# Mutational analysis of an antibody Fv against a PqqD family protein

The target is a PqqD family protein from Bacteroidaceae.

Target sequence: MKIKNGFTLHQIGDEHIIMHNGTGNVDFSNIISLNPTATRLWQHVEGTDFNTDTLTDFLTENYEVDAKTAKRDAEQLIKNWLEAGIIE

Starting Fv, numbered sequentially along each chain: VH: QVQLVQSGAEVKKPGASVKVSCKASGYNFLISVINWMRQAPGQGLEWMGWIFHPLNKATYADKFQGRVTFTLDTSISTAYMELSRLRSDDTAVYYCARLNRRWLAFDYWGQGTLVTVSS VL: DVVMTQSPLSLPVTLGQPASISCRSSQSVLSDKGKNLLHWYLQKPGQSPQLLIYLASKRFSGVPDRFSGSGSGTDFTLKISRVEAEDVGVYYCMQSLNNLATFGQGTKLEIK

Modelled complex:
Amino acid sequence: MKIKNGFTLHQIGDEHIIMHNGTGNVDFSNIISLNPTATRLWQHVEGTDFNTDTLTDFLTENYEVDAKTAKRDAEQLIKNWLEAGIIE
Amino acid sequence: QVQLVQSGAEVKKPGASVKVSCKASGYNFLISVINWMRQAPGQGLEWMGWIFHPLNKATYADKFQGRVTFTLDTSISTAYMELSRLRSDDTAVYYCARLNRRWLAFDYWGQGTLVTVSS
Amino acid sequence: DVVMTQSPLSLPVTLGQPASISCRSSQSVLSDKGKNLLHWYLQKPGQSPQLLIYLASKRFSGVPDRFSGSGSGTDFTLKISRVEAEDVGVYYCMQSLNNLATFGQGTKLEIK
């Protein structure tokens, strides 16, 4: 999986959001907010090919979480990013 | 409990301007898309455009281009619509509404602001 | 510009009977994500519009199941299986393709 071209992280006040950085028509359905953990995961995989294990390993290496819980959280995050249309 | 509360009714003379406010509560205003509509007496709904803070961008329906301006004050979660060079046919109820980004539908509306333009 | 055409514009209905409202768009309102960007609103007398149906067929929170939406592309229908007194008002379809909204002319539903 990879982040679709043109989607970047933006800081708006205390919020972090993903939106398309193009000059064309904006698609509001592709705009999502990220919590701090999701922001770090985005920064980790930006510009790379990744899978569920990429995210799971980051979570277990950087947070006090077991592999089973980390995998479940990673799967849910990927599902959310697919539904928003920002990864492929 | 998403809520949009608009400013009170206004009476204006032709050639004046009007500025309607829309205060939002109960959700994250910083990433909100606020749309404006109007409805002349006995007529249908007419879309005027939207404003989106993260891009500092507004879009106006062609009919209103050059006469309408949308602004935001994010410190008080308030959107504004200003319509200039008012004519009698600008008499209408003006609505703000929140765009639901998932559905691209207006899920919550303000109560409306009657603007009357008469000489 | 996408033009939305509703019919009928006036709909007198006997209480408890079904009602049907048509909405046609001048071009397809199907998004590149496969969603029909067609929505229905009710404006009750003296009130702001309220969302009834989104994405052609999905009921908004609190909307009774006697309301249903159908259609795709350019032809859409709102149905009320049994009209109640509280259903009186003006019904609008709206498309939102490309972040540009257009409304139909409205259908005034009245109890006769």
């Amino acid at each position: 999986m990879k982040i679709k071209n043109g989607f970047t992280l933006h800081q708006i006040g205390d919020e972090h959001i993903i939106m398309h950085n193009g000059t064309g028509n904006v698609d509001f359905s592709n705009i999502i907010s990220l919590n701090p953990t999701a922001t770090r995961l985005w920064q980790h995989v930006e510009g790379t090919d990744f899978n569920t294990d990429t995210l799971t390993d980051f979570l277990t290496e950087n947070y006090e979480v077991d592999a089973k819980t980390a995998k479940r959280d990673a799967e849910q995050l990927i599902k959310n990013w697919l539904e928003a249309g920002i990864i492929e | 409990q998403v809520q949009l509360v608009q400013s009170g009714a206004e009476v204006k003379k032709p050639g004046a301007s009007v500025k309607v406010s829309c205060k939002a509560s109960g959700y994250n205003f910083l990433i909100s898309v606020i749309n404006w509509m109007r409805q002349a007496p006995g007529q249908g709904l007419e879309w005027m455009g939207w404003i989106f803070h993260p891009l500092n961008k507004a879009t106006y329906a062609d009919k209103f281009q050059g006469r309408v301006t949308f602004t935001l004050d994010t410190s008080i979660s308030t959107a504004y619509m200003e319509l200039s060079r008012l004519r009698s046919d600008d008499t209408a109820v003006y609505y703000c509404a929140r765009l639901n980004r998932r559905w691209l539908a207006f899920d919550y509306w303000g109560q409306g602001t009657l603007v009357t333009v008469s000489s | 510009d996408v033009v939305m055409t509703q019919s009928p514009l006036s709909l007198p209905v006997t209480l408890g009977q079904p009602a049907s409202i048509s909405c046609r768009s001048s071009q397809s309102v199907l998004s590149d994500k496969g969603k029909n960007l067609l929505h229905w609103y009710l404006q009750k007398p003296g009130q702001s519009p309220q969302l009834l149906i989104y994405l052609a067929s999905k009921r908004f929170s609190g909307v009774p199941d006697r309301f249903s939406g159908s259609g795709s592309g350019t032809d859409f229908t709102l149905k009320i299986s049994r009209v109640e007194a509280e259903d009186v008002g003006v019904y609008y379809c709206m498309q939102s393709l490309n972040n540009l909204a257009t409304f139909g002319q409205g259908t005034k539903l009245e109890i006769k």

All structures and binding outcomes described here come from computation rather than experiment.

## Variant 1

Heavy-chain Trp50, a CDR-H2 residue resting against target Val26 and Phe28, is mutated to Phe. Introducing this mutation decreases the predicted affinity for the target. Phe50 retains the Phe28 contact but no longer reaches Val26, which also loses contact with heavy-chain Leu55. Heavy-chain Phe52 picks up target Met19 and Val26, apparently without making up for the loss of the broad indole ring.

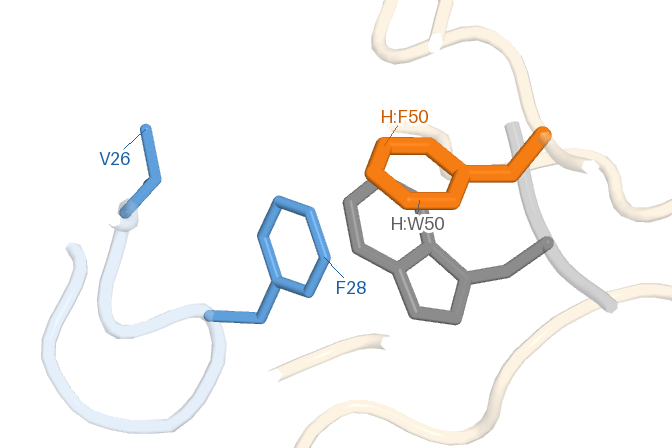
Heavy-chain Trp50 to Phe, with the old side chain in gray, the new one in orange, and target Val26 and Phe28 in blue. The close-ups each come from a single predicted structure, whose polar contacts are dashed; the text goes by what most predictions agree on, which may be fewer bonds.

## Variant 2

Light-chain Lys33 to Tyr replaces a CDR-L1 residue that forms a salt bridge with target Asp27 and a hydrogen bond with Ser29. The model estimates that this diminishes binding. Tyr33 hydrogen-bonds to target Asp27 and Asn30, but a neutral hydroxyl is probably a poor substitute for a positive charge near an aspartate.

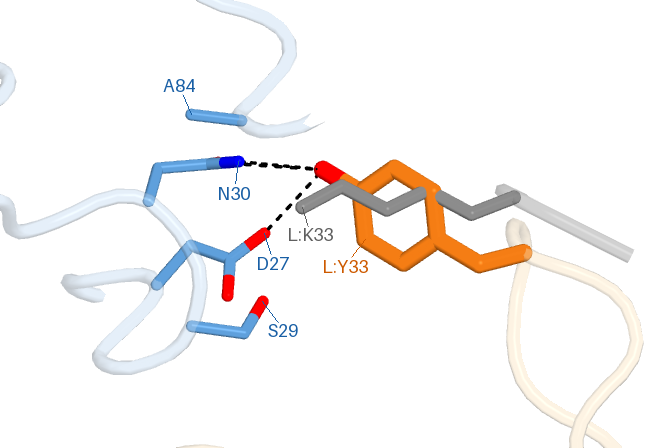
Light-chain Lys33 to Tyr, with target Asp27, Ser29, Asn30 and Ala84.

## Variant 3

Light-chain Asn99 in CDR-L3, which hydrogen-bonds to the backbone of target Val26 and lies against Phe28, is mutated to Asp. The predicted effect on binding is positive, and this variant replaces the starting design as the reference. Asp99 hydrogen-bonds to the backbone of target Asp27 and Phe28, while heavy-chain Leu104 joins the packing around Phe28. A carboxylate is a strong acceptor for backbone amides, which may outweigh its proximity to the like charge of Asp27.

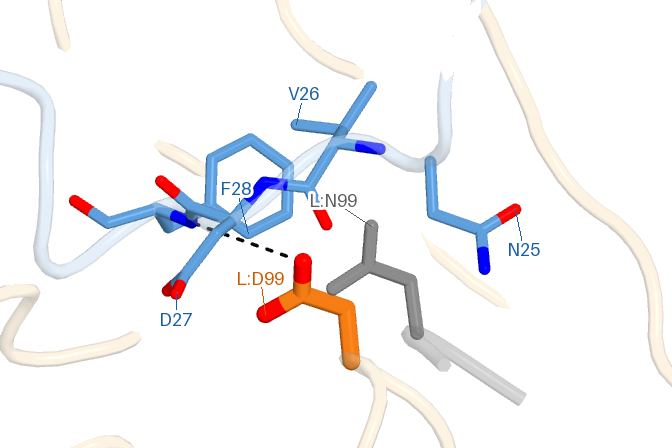
Light-chain Asn99 to Asp, with target Asn25, Val26, Asp27 and Phe28.

## Variant 4

Light-chain Lys33 is mutated to Gln. In the new reference, the lysine hydrogen-bonds to the side chain of target Ser29 and to the backbone of Ser29 and Ala84. According to the structural model, the mutation decreases binding. Gln33 only grazes target Asn30 and Gly85, and light-chain Asp99 loses its hydrogen bond to the target Phe28 backbone. The shorter, neutral amide seems unable to sustain the lysine's polar network.

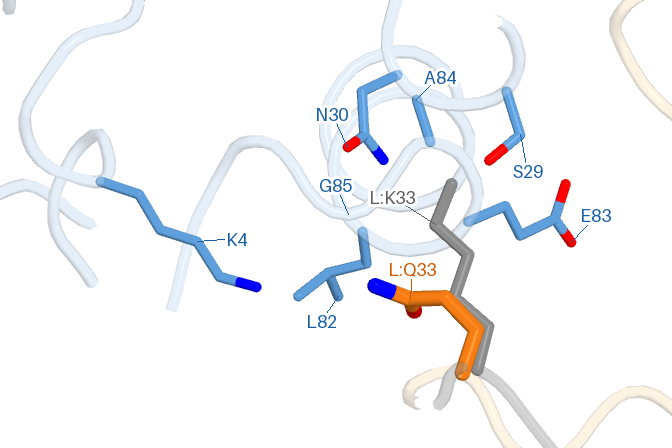
Light-chain Lys33 to Gln, with target residues including Ser29, Asn30, Ala84 and Gly85.

## Variant 5

Heavy-chain Leu30 to Asp alters a CDR-H1 residue in marginal contact with target Ile12 and Gly13. Checked in silico, this looks like a large downgrade. The model cannot place the variant reliably on the target, so no contacts are available to explain the loss. One possibility is that a charge is costly beside the nonpolar Ile12.

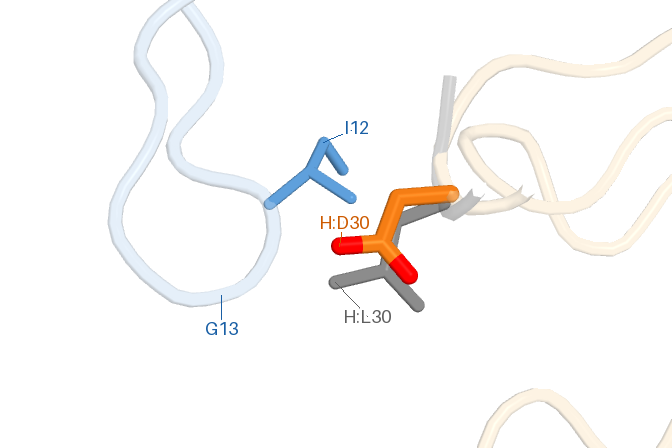
Heavy-chain Leu30 to Asp, with target Ile12 and Gly13.

## Variant 6

Heavy-chain Trp50, which contacts target Phe28 in the reference, is mutated to Leu. Introducing leucine greatly decreases the predicted affinity, and no dependable binding geometry emerges. Together with the Phe substitution, this suggests that the position needs a large aromatic surface and that hydrophobicity alone is insufficient.

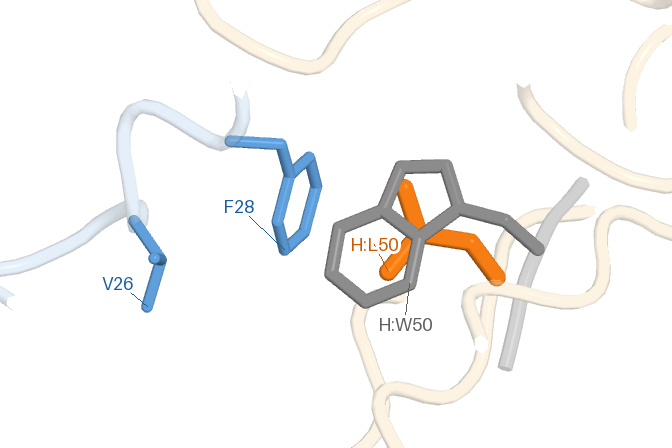
Heavy-chain Trp50 to Leu, with target Val26 and Phe28.

## Variant 7

Heavy-chain Leu55 to Trp enlarges a CDR-H2 side chain that sits against target Met19 and Val26. The model estimates essentially no change in binding, and the reference keeps leucine. Trp55 preserves both contacts and extends to target Phe28 and Ile31. Other binder residues already cover those two, which may be why the extra bulk is tolerated but adds little.

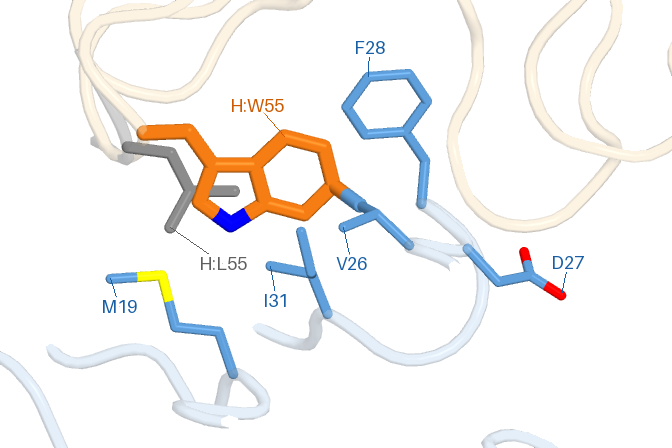
Heavy-chain Leu55 to Trp, with target Met19, Val26, Asp27, Phe28 and Ile31.

## Variant 8

Heavy-chain Phe52 in CDR-H2, packed against target Phe28 and Ile31, is mutated to Leu. The computed effect on binding is strongly negative. Leu52 keeps target Ile31 but loses Phe28, and the CDR-H1 contacts rearrange, with heavy-chain Asn28 releasing target Glu15. Loss of the aromatic pairing with Phe28 is a likely cause.

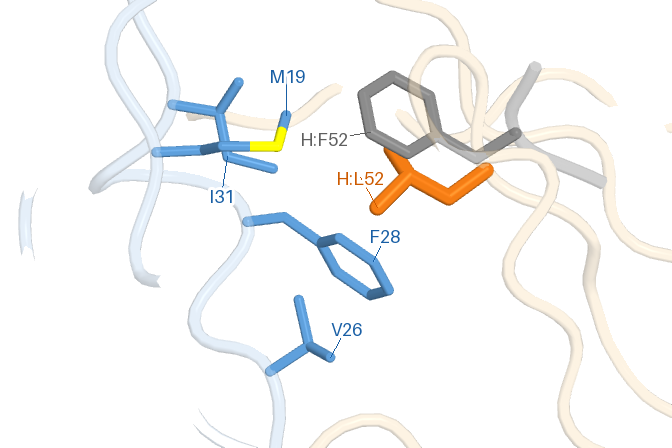
Heavy-chain Phe52 to Leu, with target Met19, Val26, Phe28 and Ile31.

## Variant 9

Heavy-chain Arg101 to Leu changes a CDR-H3 residue that lies along target Phe28 and Ile31 and hydrogen-bonds to the backbone of the latter. According to the structural model, binding decreases. Leu101 retains only the Phe28 contact. Arginine probably suits this site because it combines a long stem for packing with a hydrogen-bond donor at its tip, whereas leucine is shorter and wholly nonpolar.

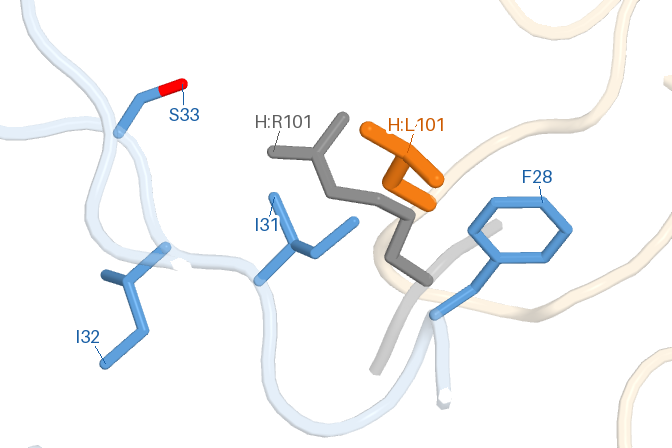
Heavy-chain Arg101 to Leu, with target Phe28, Ile31, Ile32 and Ser33.

## Variant 10

Light-chain Lys33, the hydrogen-bond partner of target Ser29 and Ala84, is mutated to Asn. In silico, this looks like a downgrade. Asn33 makes no persistent contact with the target, and light-chain Asp99 again loses its bond to the target Phe28 backbone. With Tyr, Gln and Asn all falling short, the position appears to favor a positive charge on a long, flexible side chain.

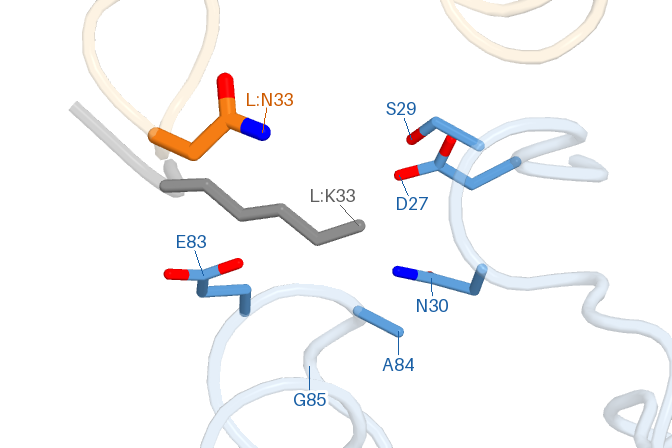
Light-chain Lys33 to Asn, with target residues including Asp27, Ser29, Asn30 and Ala84.

## Variant 11

Heavy-chain Asn28 in CDR-H1, which touches and hydrogen-bonds to target Glu15, is mutated to Ala. Introducing alanine increases the predicted affinity, and the mutation joins light-chain Asp99 in the reference. Ala28 still touches Glu15, without the hydrogen bond. Light-chain Asp99 loses both its close approach to target Asp27 and its bond to the Phe28 backbone. These contacts do not clearly explain the gain, although a hydrogen bond that competes with water may have been worth little.

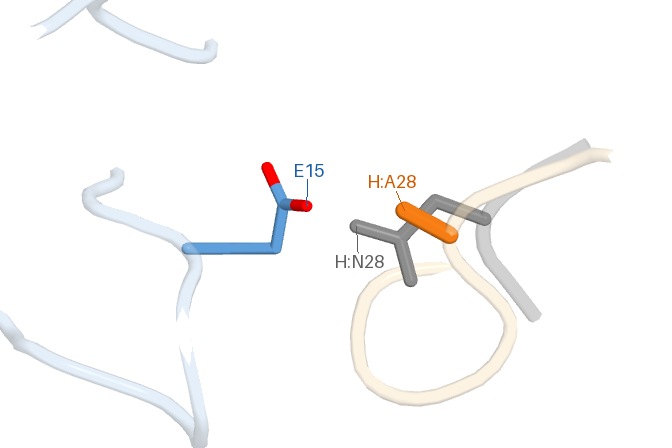
Heavy-chain Asn28 to Ala, with target Glu15.

## Variant 12

Heavy-chain Phe52 to Trp enlarges the ring that meets target Phe28 and Ile31. The model estimates that this sharply diminishes binding. Trp52 keeps both contacts and adds target Ile17, Met19 and Val26, but heavy-chain Leu55 loses Val26 and heavy-chain Arg101 loses its bond to the target Ile31 backbone. The indole probably gains its contacts by crowding well-placed neighbors.

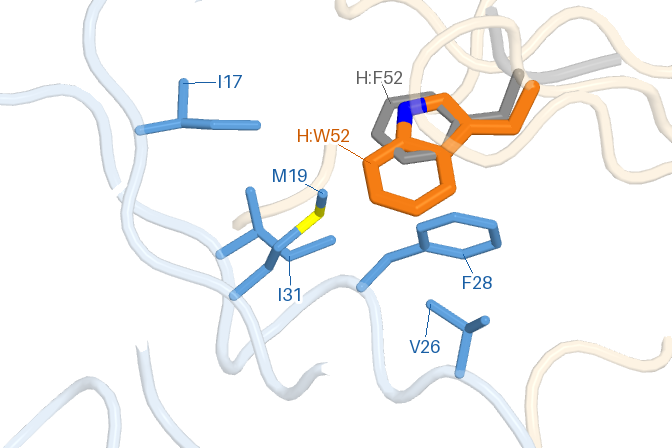
Heavy-chain Phe52 to Trp, with target Ile17, Met19, Val26, Phe28 and Ile31.

## Variant 13

Heavy-chain Phe52 to Ile puts a β-branched side chain at the same site against target Phe28 and Ile31. The predicted effect on binding is strongly negative. The modelled complex is too uncertain for its contacts to be read, but the result fits a need for a flat ring of phenylalanine's size.

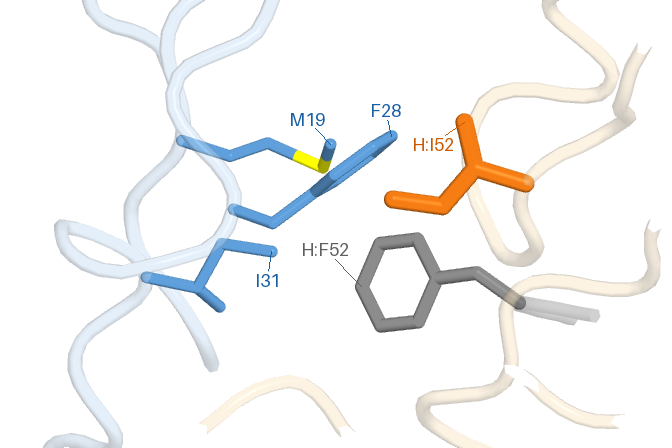
Heavy-chain Phe52 to Ile, with target Met19, Phe28 and Ile31.

## Variant 14

Heavy-chain Pro54 in CDR-H2, nestled against target Ile12, Ile17 and Met19, is mutated to Trp. According to the structural model, this greatly decreases binding, and the Fv has no well-defined position on the target. Tryptophan may be too large for this hydrophobic patch, and removing proline may also loosen the loop.

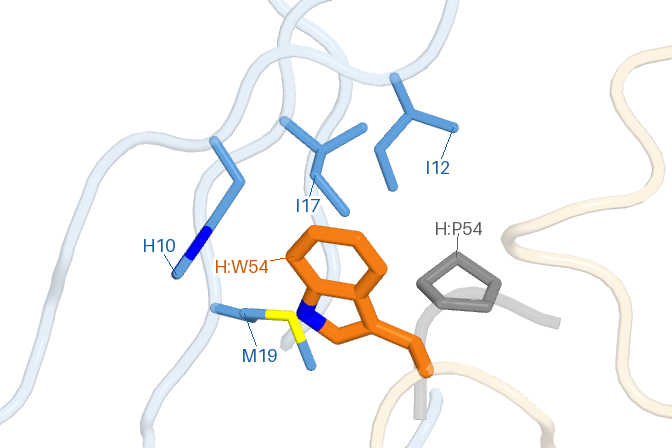
Heavy-chain Pro54 to Trp, with target His10, Ile12, Ile17 and Met19.

## Variant 15

Heavy-chain Arg101 to Leu is now made in the reference carrying heavy-chain Ala28. Here the arginine hydrogen-bonds to target Ser33 in addition to its contacts with Phe28 and Ile31. Checked in silico, the mutation looks like a major downgrade. Leu101 again touches only Phe28, and heavy-chain Ala28 loses target Glu15. Giving up the additional Ser33 bond may contribute to the larger penalty in this background.

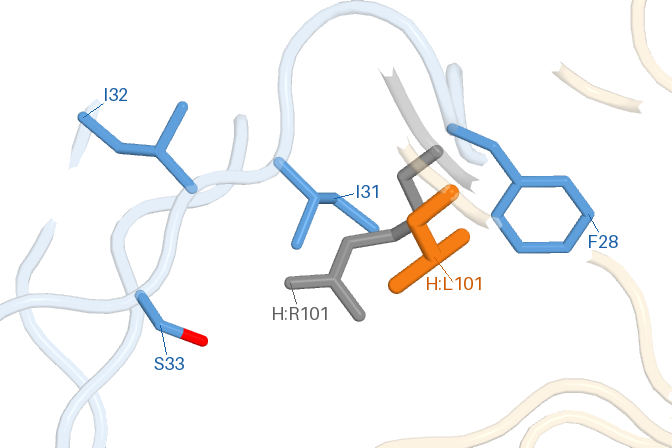
Heavy-chain Arg101 to Leu, with target Phe28, Ile31, Ile32 and Ser33.

## Variant 16

Heavy-chain Lys57 in CDR-H2, which only brushes target Gly24 and Val26, is mutated to Met. Introducing methionine greatly decreases the predicted affinity and leaves the binding mode unresolved. The lysine's sparse contacts do not account for so large an effect. Because methionine is similar in length, the missing charged amino group is a plausible cause.

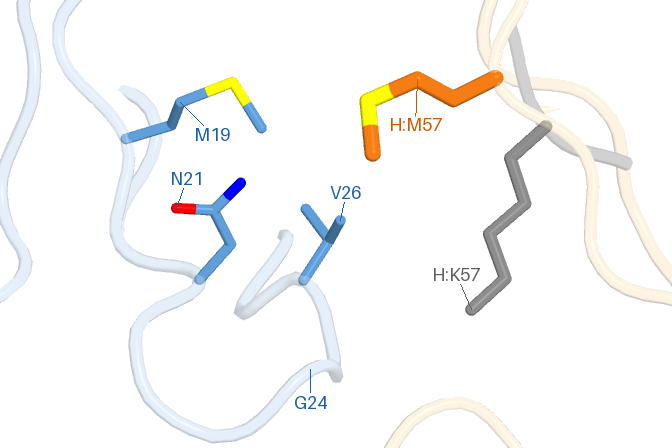
Heavy-chain Lys57 to Met, with target Met19, Asn21, Gly24 and Val26.

## Variant 17

Heavy-chain Phe52 to Leu is repeated in the current reference, where the ring still meets target Phe28 and Ile31. The model again estimates severely diminished binding, this time without a trustworthy arrangement of the complex. The preference for phenylalanine thus seems to hold with either Asn or Ala at heavy-chain position 28.

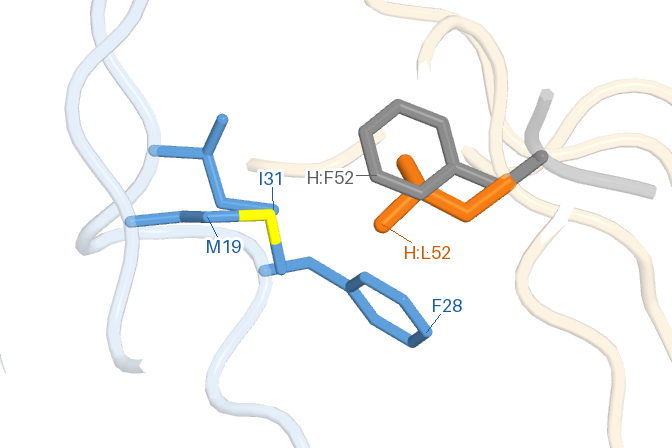
Heavy-chain Phe52 to Leu, with target Met19, Phe28 and Ile31.

## Variant 18

Light-chain Leu100, a CDR-L3 residue with no consistent target contact, is mutated to Arg. The predicted effect on binding is positive, and the variant becomes the reference. Arg100 makes no stable contact either. Elsewhere, heavy-chain Trp50 regains target Val26, heavy-chain Lys57 hydrogen-bonds to the target Gly24 backbone, and light-chain Asp99 trades packing against target Phe28 for Asn25. The benefit is presumably indirect, perhaps through loop positioning or through offsetting the negative charge of the adjacent Asp99.

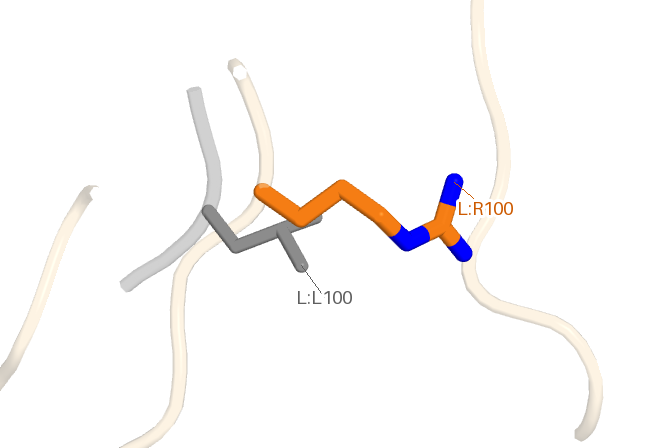
Light-chain Leu100 to Arg, with no target residue near enough to be drawn.

## Final design and interface preferences

The best design combines light-chain Asn99 to Asp, heavy-chain Asn28 to Ala and light-chain Leu100 to Arg. It is predicted to bind far better than the starting Fv, and its interface is modelled with confidence.

Final sequence: VH: QVQLVQSGAEVKKPGASVKVSCKASGYAFLISVINWMRQAPGQGLEWMGWIFHPLNKATYADKFQGRVTFTLDTSISTAYMELSRLRSDDTAVYYCARLNRRWLAFDYWGQGTLVTVSS VL: DVVMTQSPLSLPVTLGQPASISCRSSQSVLSDKGKNLLHWYLQKPGQSPQLLIYLASKRFSGVPDRFSGSGSGTDFTLKISRVEAEDVGVYYCMQSLNDRATFGQGTKLEIK

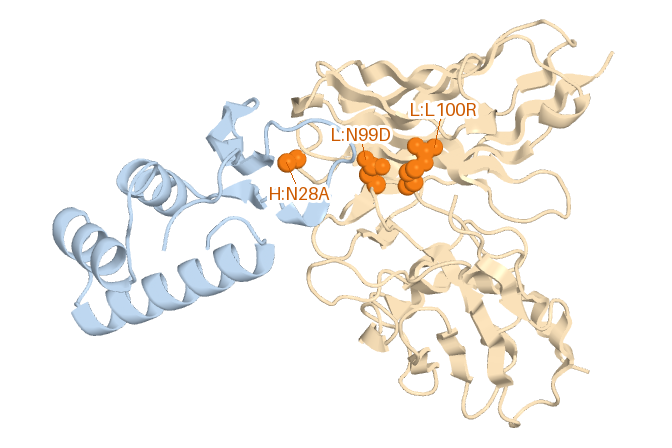
The final complex, with the target in pale blue, the binder in pale orange and the side chains that differ from the start as orange spheres.

The predictions favor a closely fitted hydrophobic surface around target Phe28 and its neighbors Val26 and Ile31. Heavy-chain position 50 prefers the large ring of Trp and position 52 the smaller ring of Phe, with heavy-chain Val33, Leu99 and Leu104 also lining Phe28. A compact Pro at heavy-chain position 54 suits the patch formed by target Ile12, Ile17 and Met19, while heavy-chain position 55 accepts Leu or Trp.

Around this core, the predictions favor long, basic side chains that reach the target backbone: heavy-chain Arg101 to Ile31, heavy-chain Lys57 to Gly24, and light-chain Lys33 to Ser29 and Ala84. They also favor light-chain Asp99 beside the target backbone near Val26, Arg next to it at position 100, and a small Ala at heavy-chain position 28.

The changes they disfavor are neutralizing the three basic contact residues, shrinking heavy-chain Trp50, making heavy-chain Phe52 aliphatic or larger, placing a bulky ring at heavy-chain position 54, and putting an acid at heavy-chain position 30. Additional contacts do not by themselves improve predicted binding, and a residue with little direct contact is not necessarily free to change.